Nanobody substitutions against a bacterial DUF1508 domain-containing protein

Target sequence: MENPKFELYKSSANSQYYFRLKAVNGKITLSSEGYIAKQSCKDGIASVKQNAPDEQRFERRQNNGSYTFVLKARNGEIIGRSQSYTSPASRDTGIDSVKEDAPNATVDDLC

Starting nanobody (the binder), numbered sequentially along its chain: QVQLQESGGGLVQPGGSLRLSCAASGTILSEFWMGWYRQAPGKERELVASIDADGNADYAESVEGRFTISRDNVKNTLYLQMNSLKPEDTAMYYCRDEFYDSWGQGTQVTVSS

Predicted starting complex, target first:
Amino acid sequence: MENPKFELYKSSANSQYYFRLKAVNGKITLSSEGYIAKQSCKDGIASVKQNAPDEQRFERRQNNGSYTFVLKARNGEIIGRSQSYTSPASRDTGIDSVKEDAPNATVDDLC
Amino acid sequence: QVQLQESGGGLVQPGGSLRLSCAASGTILSEFWMGWYRQAPGKERELVASIDADGNADYAESVEGRFTISRDNVKNTLYLQMNSLKPEDTAMYYCRDEFYDSWGQGTQVTVSS
């Protein structure tokens, strides 16, 4: 079985750095905003690892016909966002996946 | 600026098929989630299908087994293959780019006997 992992990469679209968290089955469960500096992106990964175990850091959202969540740091800053889900149940499964996977996920530097 | 253009809608009999296309410019479809949404008259817009950067797809229960989302990275185009169409699939269909939070103008699908 593959381990969950963060992938750190530089977008060809805008040359900013991003991370994405992949579950064991390869699905992307959390994605970052763009960072200008690579180190800031690495700091974002560390923040996700630290905050993901805390249920209070997840904010559930619904708009535009879909269900989403964001993960926040203690200061309220959004440090990751989910895909759009078709139901509240699948969104909640996504939250559980991030909580379980993020703290111990490895980091794959694709830059 | 990201531009999304849907096409392939039309009038079809129940049981028929249509293939919707969403041509993207100003973005690379392979990096983030994209989705097809629909809105029927008098109803709320709903997510029908989504696909992530690695090609993993999810579907609303109402269309699973009948619709297939896919993409062509060479043409920078997102597709929705709709088979076994029912009158309740009648709606305006929109593609959405989650990376840029961009929507197309929509393409009408009408399924009537």

Nothing here is measured in the lab: every structure and every effect on binding is a model's prediction.

1. Does W33F, in CDR1, make the binder bind the target better? Result: No, predicted binding is far worse. Binder W33 lies against target I28, S31, S82 and Q83, whereas the variant cannot be placed reliably on the target. Phenylalanine's smaller ring may be unable to span these two stretches of the target chain. The starting design remains the parent.

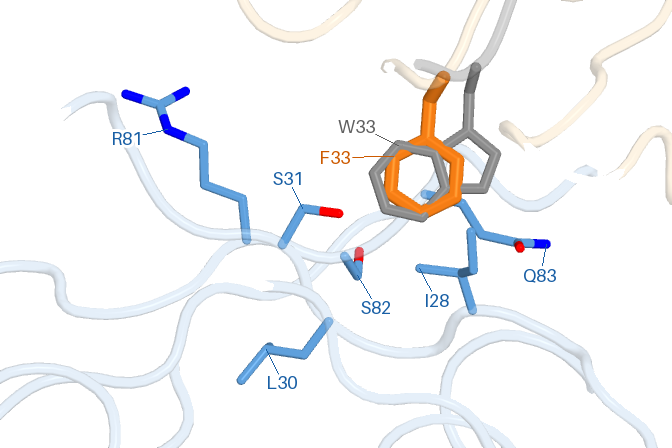
Binder W33F near target I28, S31, S82 and Q83, with the old side chain in gray, the new one in orange and target residues in blue. In every panel, a dashed line is a polar contact in that particular model; the discussion ignores those that don't recur across predictions.

2. Would N56D, in CDR2, tighten or loosen the grip on the target? Result: Loosen it greatly, the model predicts. Binder N56 rests against target K27, and with aspartate no dependable complex emerges. An acid beside a lysine looks attractive, but binder D58 already forms a salt bridge with K27, and another negative charge may crowd a loop that also carries D52 and D54.

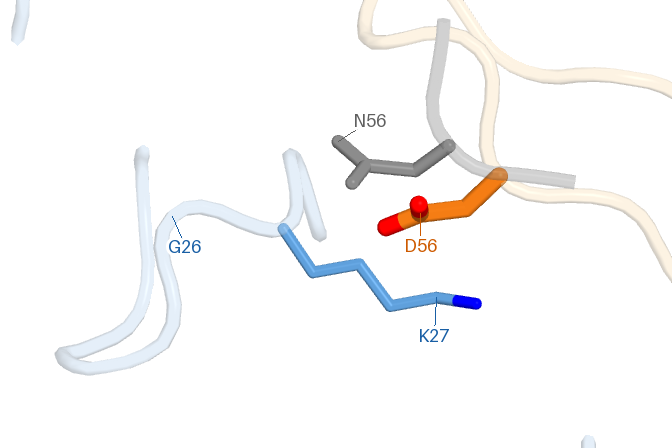
Binder N56D near target G26 and K27.

3. Does the CDR2 variant D52F+N56W lose or gain affinity relative to the parent? Result: It loses predicted affinity. Binder F52 keeps the aspartate's contact with target I28 and adds R20, while W56 extends from target K27 to N25 and G26. Binder E98 also gains a backbone hydrogen bond with target R81. The added contacts do not explain the loss, and either substitution could be responsible.

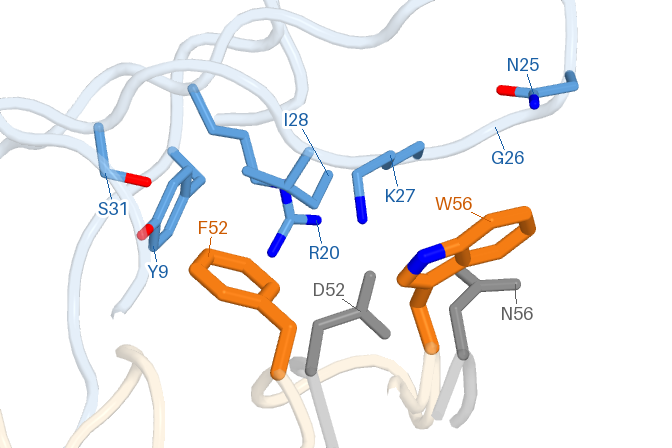
Binder D52F+N56W near target R20, N25, G26, K27 and I28.

4. Does N56T+Y100N, in CDR2 and CDR3, reduce binding to the target? Result: Yes, it reduces modelled binding. Binder T56 only grazes target K27, where asparagine makes fuller contact, and N100 loses the tyrosine's faint touch on target A13. A new backbone hydrogen bond between binder F99 and target R81 does not compensate. Short, branched threonine may cover the lysine poorly, though its effect is not isolated.

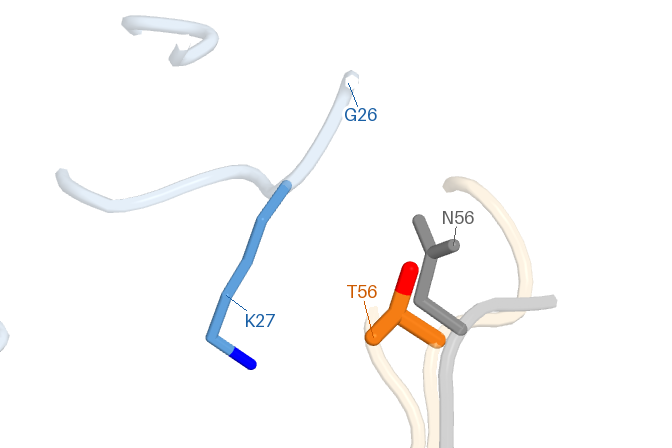
Binder N56T near target G26 and K27.

5. How does F32H, in CDR1, rate as a change to binding? Result: Very harmful, by prediction. Binder F32 sits against target Y18, but the histidine variant has no trustworthy bound arrangement. A smaller, more polar ring is probably a poor replacement for phenylalanine beside this tyrosine.

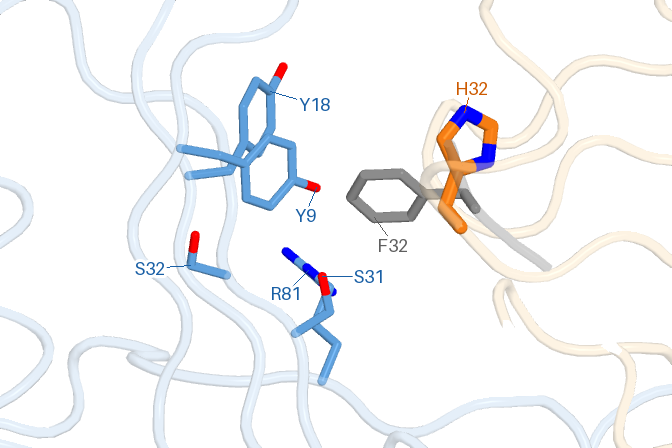
Binder F32H near target Y9, Y18 and R81.

6. Does S50G+D52I, both in CDR2, improve binding? Result: No, computed binding drops sharply. In the parent, binder S50 brushes target Q83 and S84, and D52 contacts target I28; the variant finds no convincing fit. Glycine removes a side chain and isoleucine removes a charge, and either might unsettle the loop.

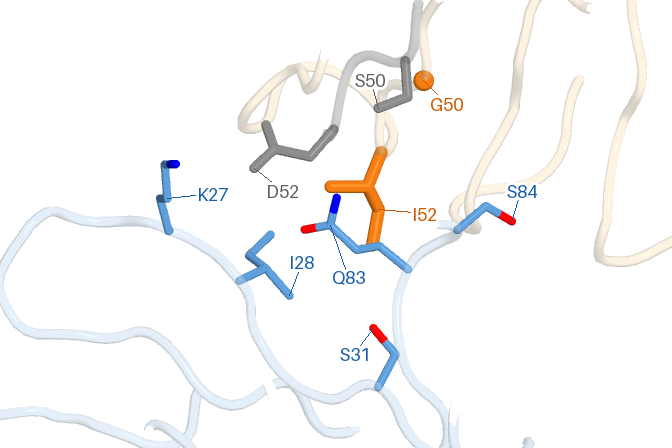
Binder S50G+D52I near target I28, Q83 and S84.

7. Would S50V, in CDR2, strengthen or weaken the hold on the target? Result: Strengthen it, according to the model. Like serine, binder V50 only skims target Q83 and S84, so direct contacts do not account for the gain. Valine suits β-strands and may steady the binder's own surface. S50V is carried forward into the parent.

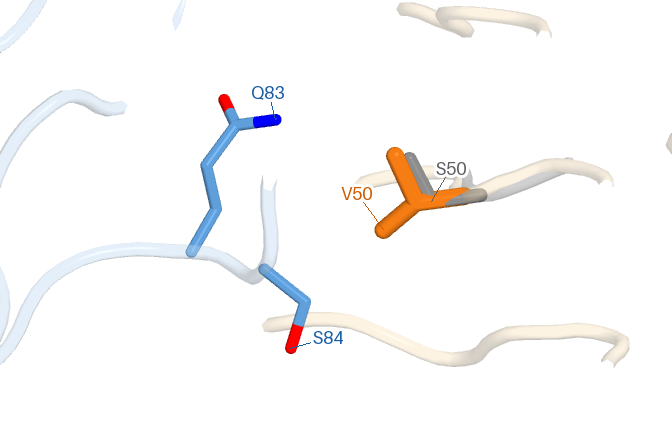
Binder S50V near target Q83 and S84.

8. Is affinity lost or gained with D52A, in CDR2? Result: Much of the predicted affinity is lost. In this parent, binder D52 lies against target I28 and hydrogen-bonds to its backbone. Alanine makes no lasting contact, and binder N56 also slips off target K27. The aspartate appears to anchor CDR2 to this target strand, with a bond that the phenylalanine and isoleucine side chains tried earlier cannot form either.

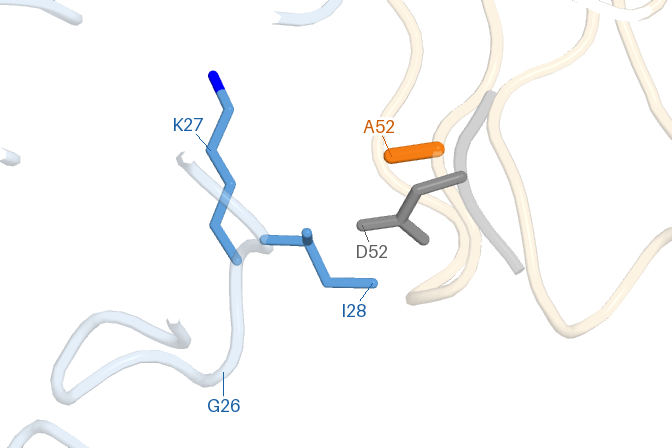
Binder D52A near target G26, K27 and I28.

9. Does F99M, in CDR3, weaken binding? Result: No, it increases predicted binding. Binder M99 keeps the phenylalanine's contact with target Y18 and adds a backbone hydrogen bond with target R81. Binder E31 gains a backbone hydrogen bond with target Y9, while framework Y37 loses its hydrogen bond to target S66. Flexible methionine may let the backbones settle closer together. F99M joins S50V in the parent.

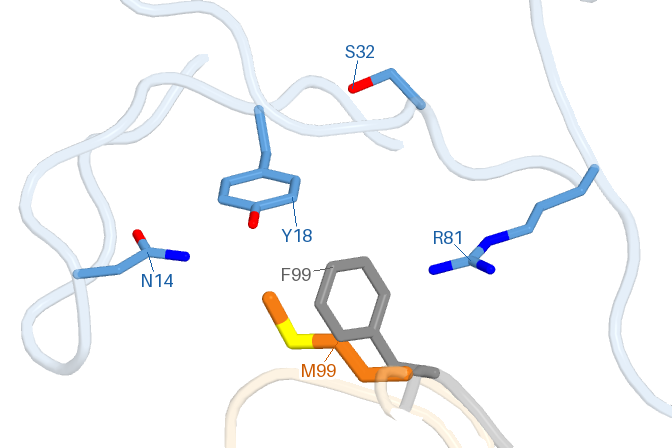
Binder F99M near target Y18, S32 and R81.

10. What is the verdict on F32W+N56P, in CDR1 and CDR2? Result: Harmful, the model suggests. Binder F32 has no stable target contact in this parent, and W32 only grazes target Y9. P56 still meets target K27 but lacks the asparagine's hydrogen bond to the target G26 backbone. Binder E31 and W33 gain hydrogen bonds with target R20 and I28 respectively, while binder D58 loses one to target Q83. Tryptophan's bulk or proline's rigidity could be the cost.

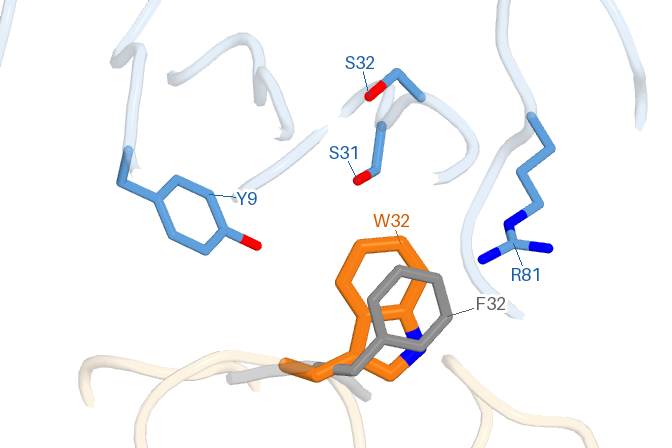
Binder F32W near target Y9, S31, S32 and R81.

11. Does N56F+Y100N, in CDR2 and CDR3, make the binder bind better? Result: Yes, predicted binding goes up. Binder F56 gives up the hydrogen bond to target G26 but lies across N25, G26 and K27, a turn whose glycine and long lysine stem could suit a flat ring. N100 loses the tyrosine's marginal contact with target N14. Y100N also appears in variant 4, which points toward F56 as the helpful substitution, but the parents differ and neither substitution is tried alone. Both enter the parent.

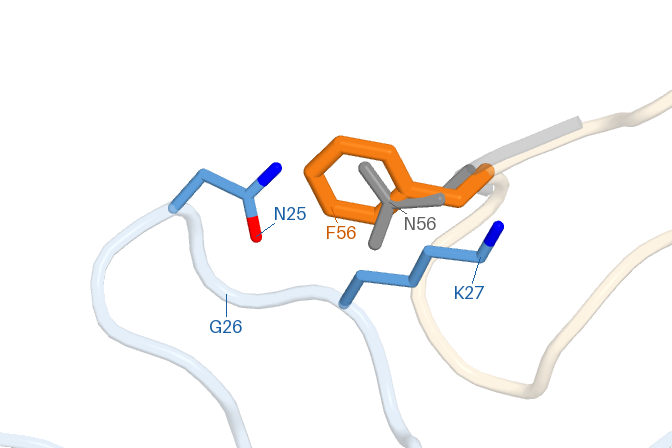
Binder N56F near target N25, G26 and K27.

12. Would V50S, restoring the original CDR2 residue, tighten or loosen the grip? Result: Loosen it considerably, by prediction. Either side chain makes only glancing contact with target Q83 and S84. With serine, however, binder W33 loses its contact with target L30, and binder D58 its hydrogen bond to target Q83. Together with variant 7, this suggests that valine works by supporting its neighbors. V50 stays.

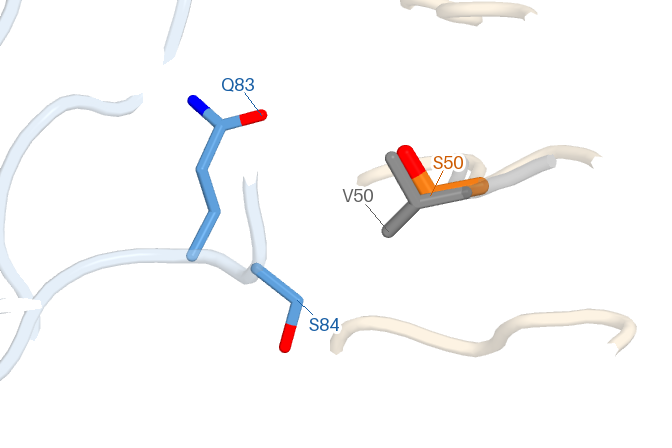
Binder V50S near target Q83 and S84.

13. Could you tell me whether F32Y, in CDR1, loses or gains affinity? Result: It suffers a large loss of computed affinity. Binder F32 rests on target Y18 in this parent, whereas Y32 holds no steady contact. Binder E31, Y37 and A60 gain contacts with target S12, S66 and T86 respectively, without making up for it. The added hydroxyl may be too bulky or too polar for the site.

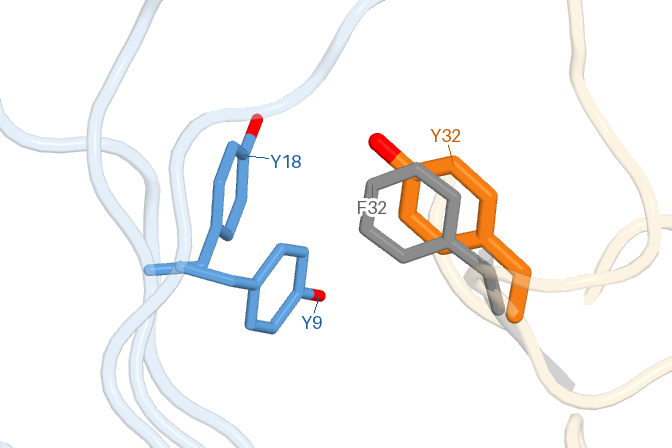
Binder F32Y near target Y9 and Y18.

14. Does I28M, in the binder's CDR1, reduce binding? Result: No, predicted binding holds about level. Binder I28 touches target S12 and A13; methionine keeps only A13, while binder Y37 picks up target N64. This loop contact seems to accept either hydrophobic side chain. The parent keeps isoleucine.

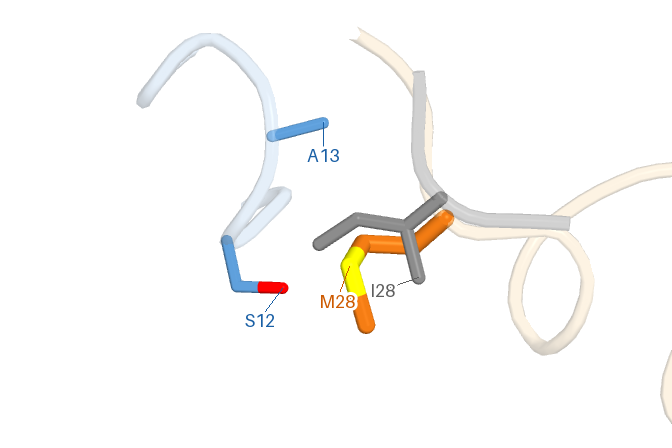
Binder I28M near target S12 and A13.

15. How should F32E+Y59I, in CDR1 and CDR2, be rated? Result: Strongly harmful in the model. Binder E32 loses the phenylalanine's contact with target Y18, while I59, like the tyrosine, scarcely reaches target T86. Binder Y37 gains contact with target S66. A charge in place of a nonpolar ring is the likelier cause, given the other results at position 32, but Y59I may contribute.

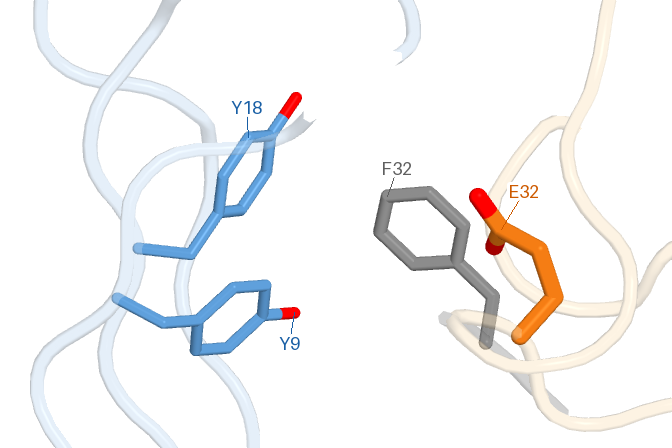
Binder F32E near target Y9 and Y18.

16. Is binding any better with F56Y+M99I, in CDR2 and CDR3? Result: No, it is predicted to be worse. Binder Y56 stays on target G26 and K27 and trades packing against N25 for a hydrogen bond to its backbone. M99 only brushes target S32 and R81 in this parent, whereas I99 presses on R81. Binder E31 and W33 add contacts with target Y9 and T29 respectively. These contacts leave the decline unexplained, and it cannot be assigned to either substitution.

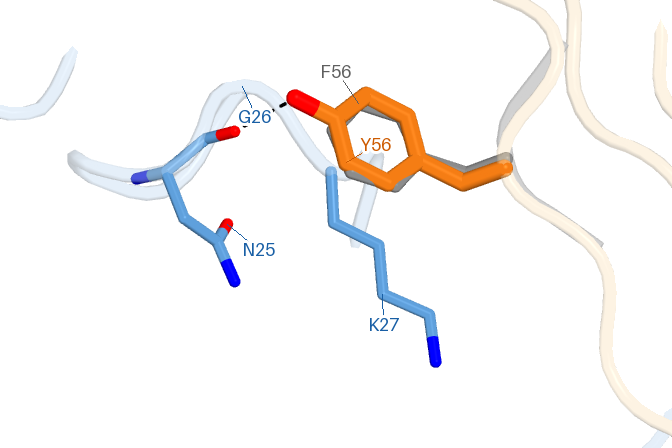
Binder F56Y near target N25, G26 and K27.

17. Would T27V+F32M, both in CDR1, tighten or loosen the hold? Result: Loosen it markedly, the model predicts. Binder V27 grazes target A13 just as threonine does, but M32 loses the contact with target Y18, and binder D58 loses its hydrogen bond to target Q83. Hydrophobicity alone may not replace the phenylalanine's shape, although T27V is not separately tested.

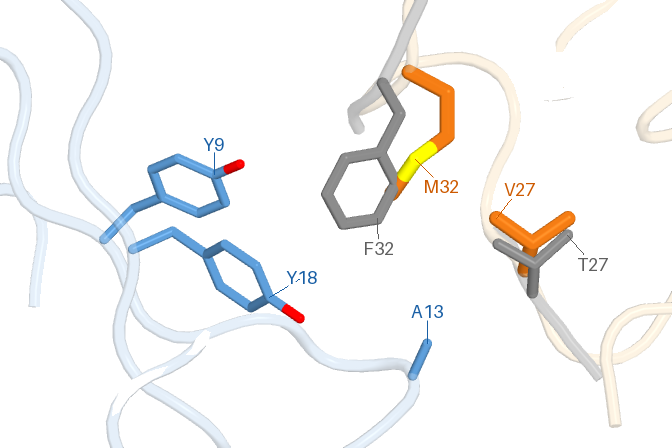
Binder T27V+F32M near target Y9, A13 and Y18.

The best design overall is variant 11, carrying S50V+N56F+F99M+Y100N. It has a confidently modelled interface and is predicted to bind far better than the starting nanobody.

Final sequence: QVQLQESGGGLVQPGGSLRLSCAASGTILSEFWMGWYRQAPGKERELVAVIDADGFADYAESVEGRFTISRDNVKNTLYLQMNSLKPEDTAMYYCRDEMNDSWGQGTQVTVSS

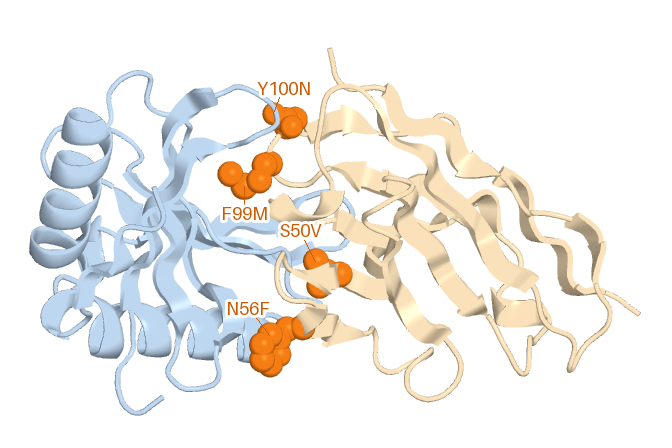
The whole final complex, with the target in pale blue, the binder in pale orange and the side chains that differ from the start as orange spheres.

What does this target want from a binder? The predictions favor tryptophan at binder position 33, spanning target I28, L30, S31, S82 and Q83, and phenylalanine at 32, beside target Y18. In CDR2 they favor valine at 50, apparently as support, and aspartate at 52, bonded to the target I28 backbone. Phenylalanine at 56 over target N25 to K27 is favored in combination with N100. Methionine is preferred to phenylalanine at 99, despite little final contact, and binder position 28 accepts isoleucine or methionine.

Other modelled contacts are never varied, so their importance is untested. Binder D54 and D58 form salt bridges with target K22 and K27, and D58 also bonds to target Q83. Binder E31 hydrogen-bonds with target Y9, S11 and S12, and binder Y37 and E98 with target S84. Framework R45, L47 and W103 meet target N64 to S66 and S84 to T86.

The predictions argue against shrinking binder W33, replacing F32 or D52, returning to serine at 50, or putting an acid at 56. They also caution against judging a substitution by added contacts alone, since several variants gain some yet are expected to bind worse.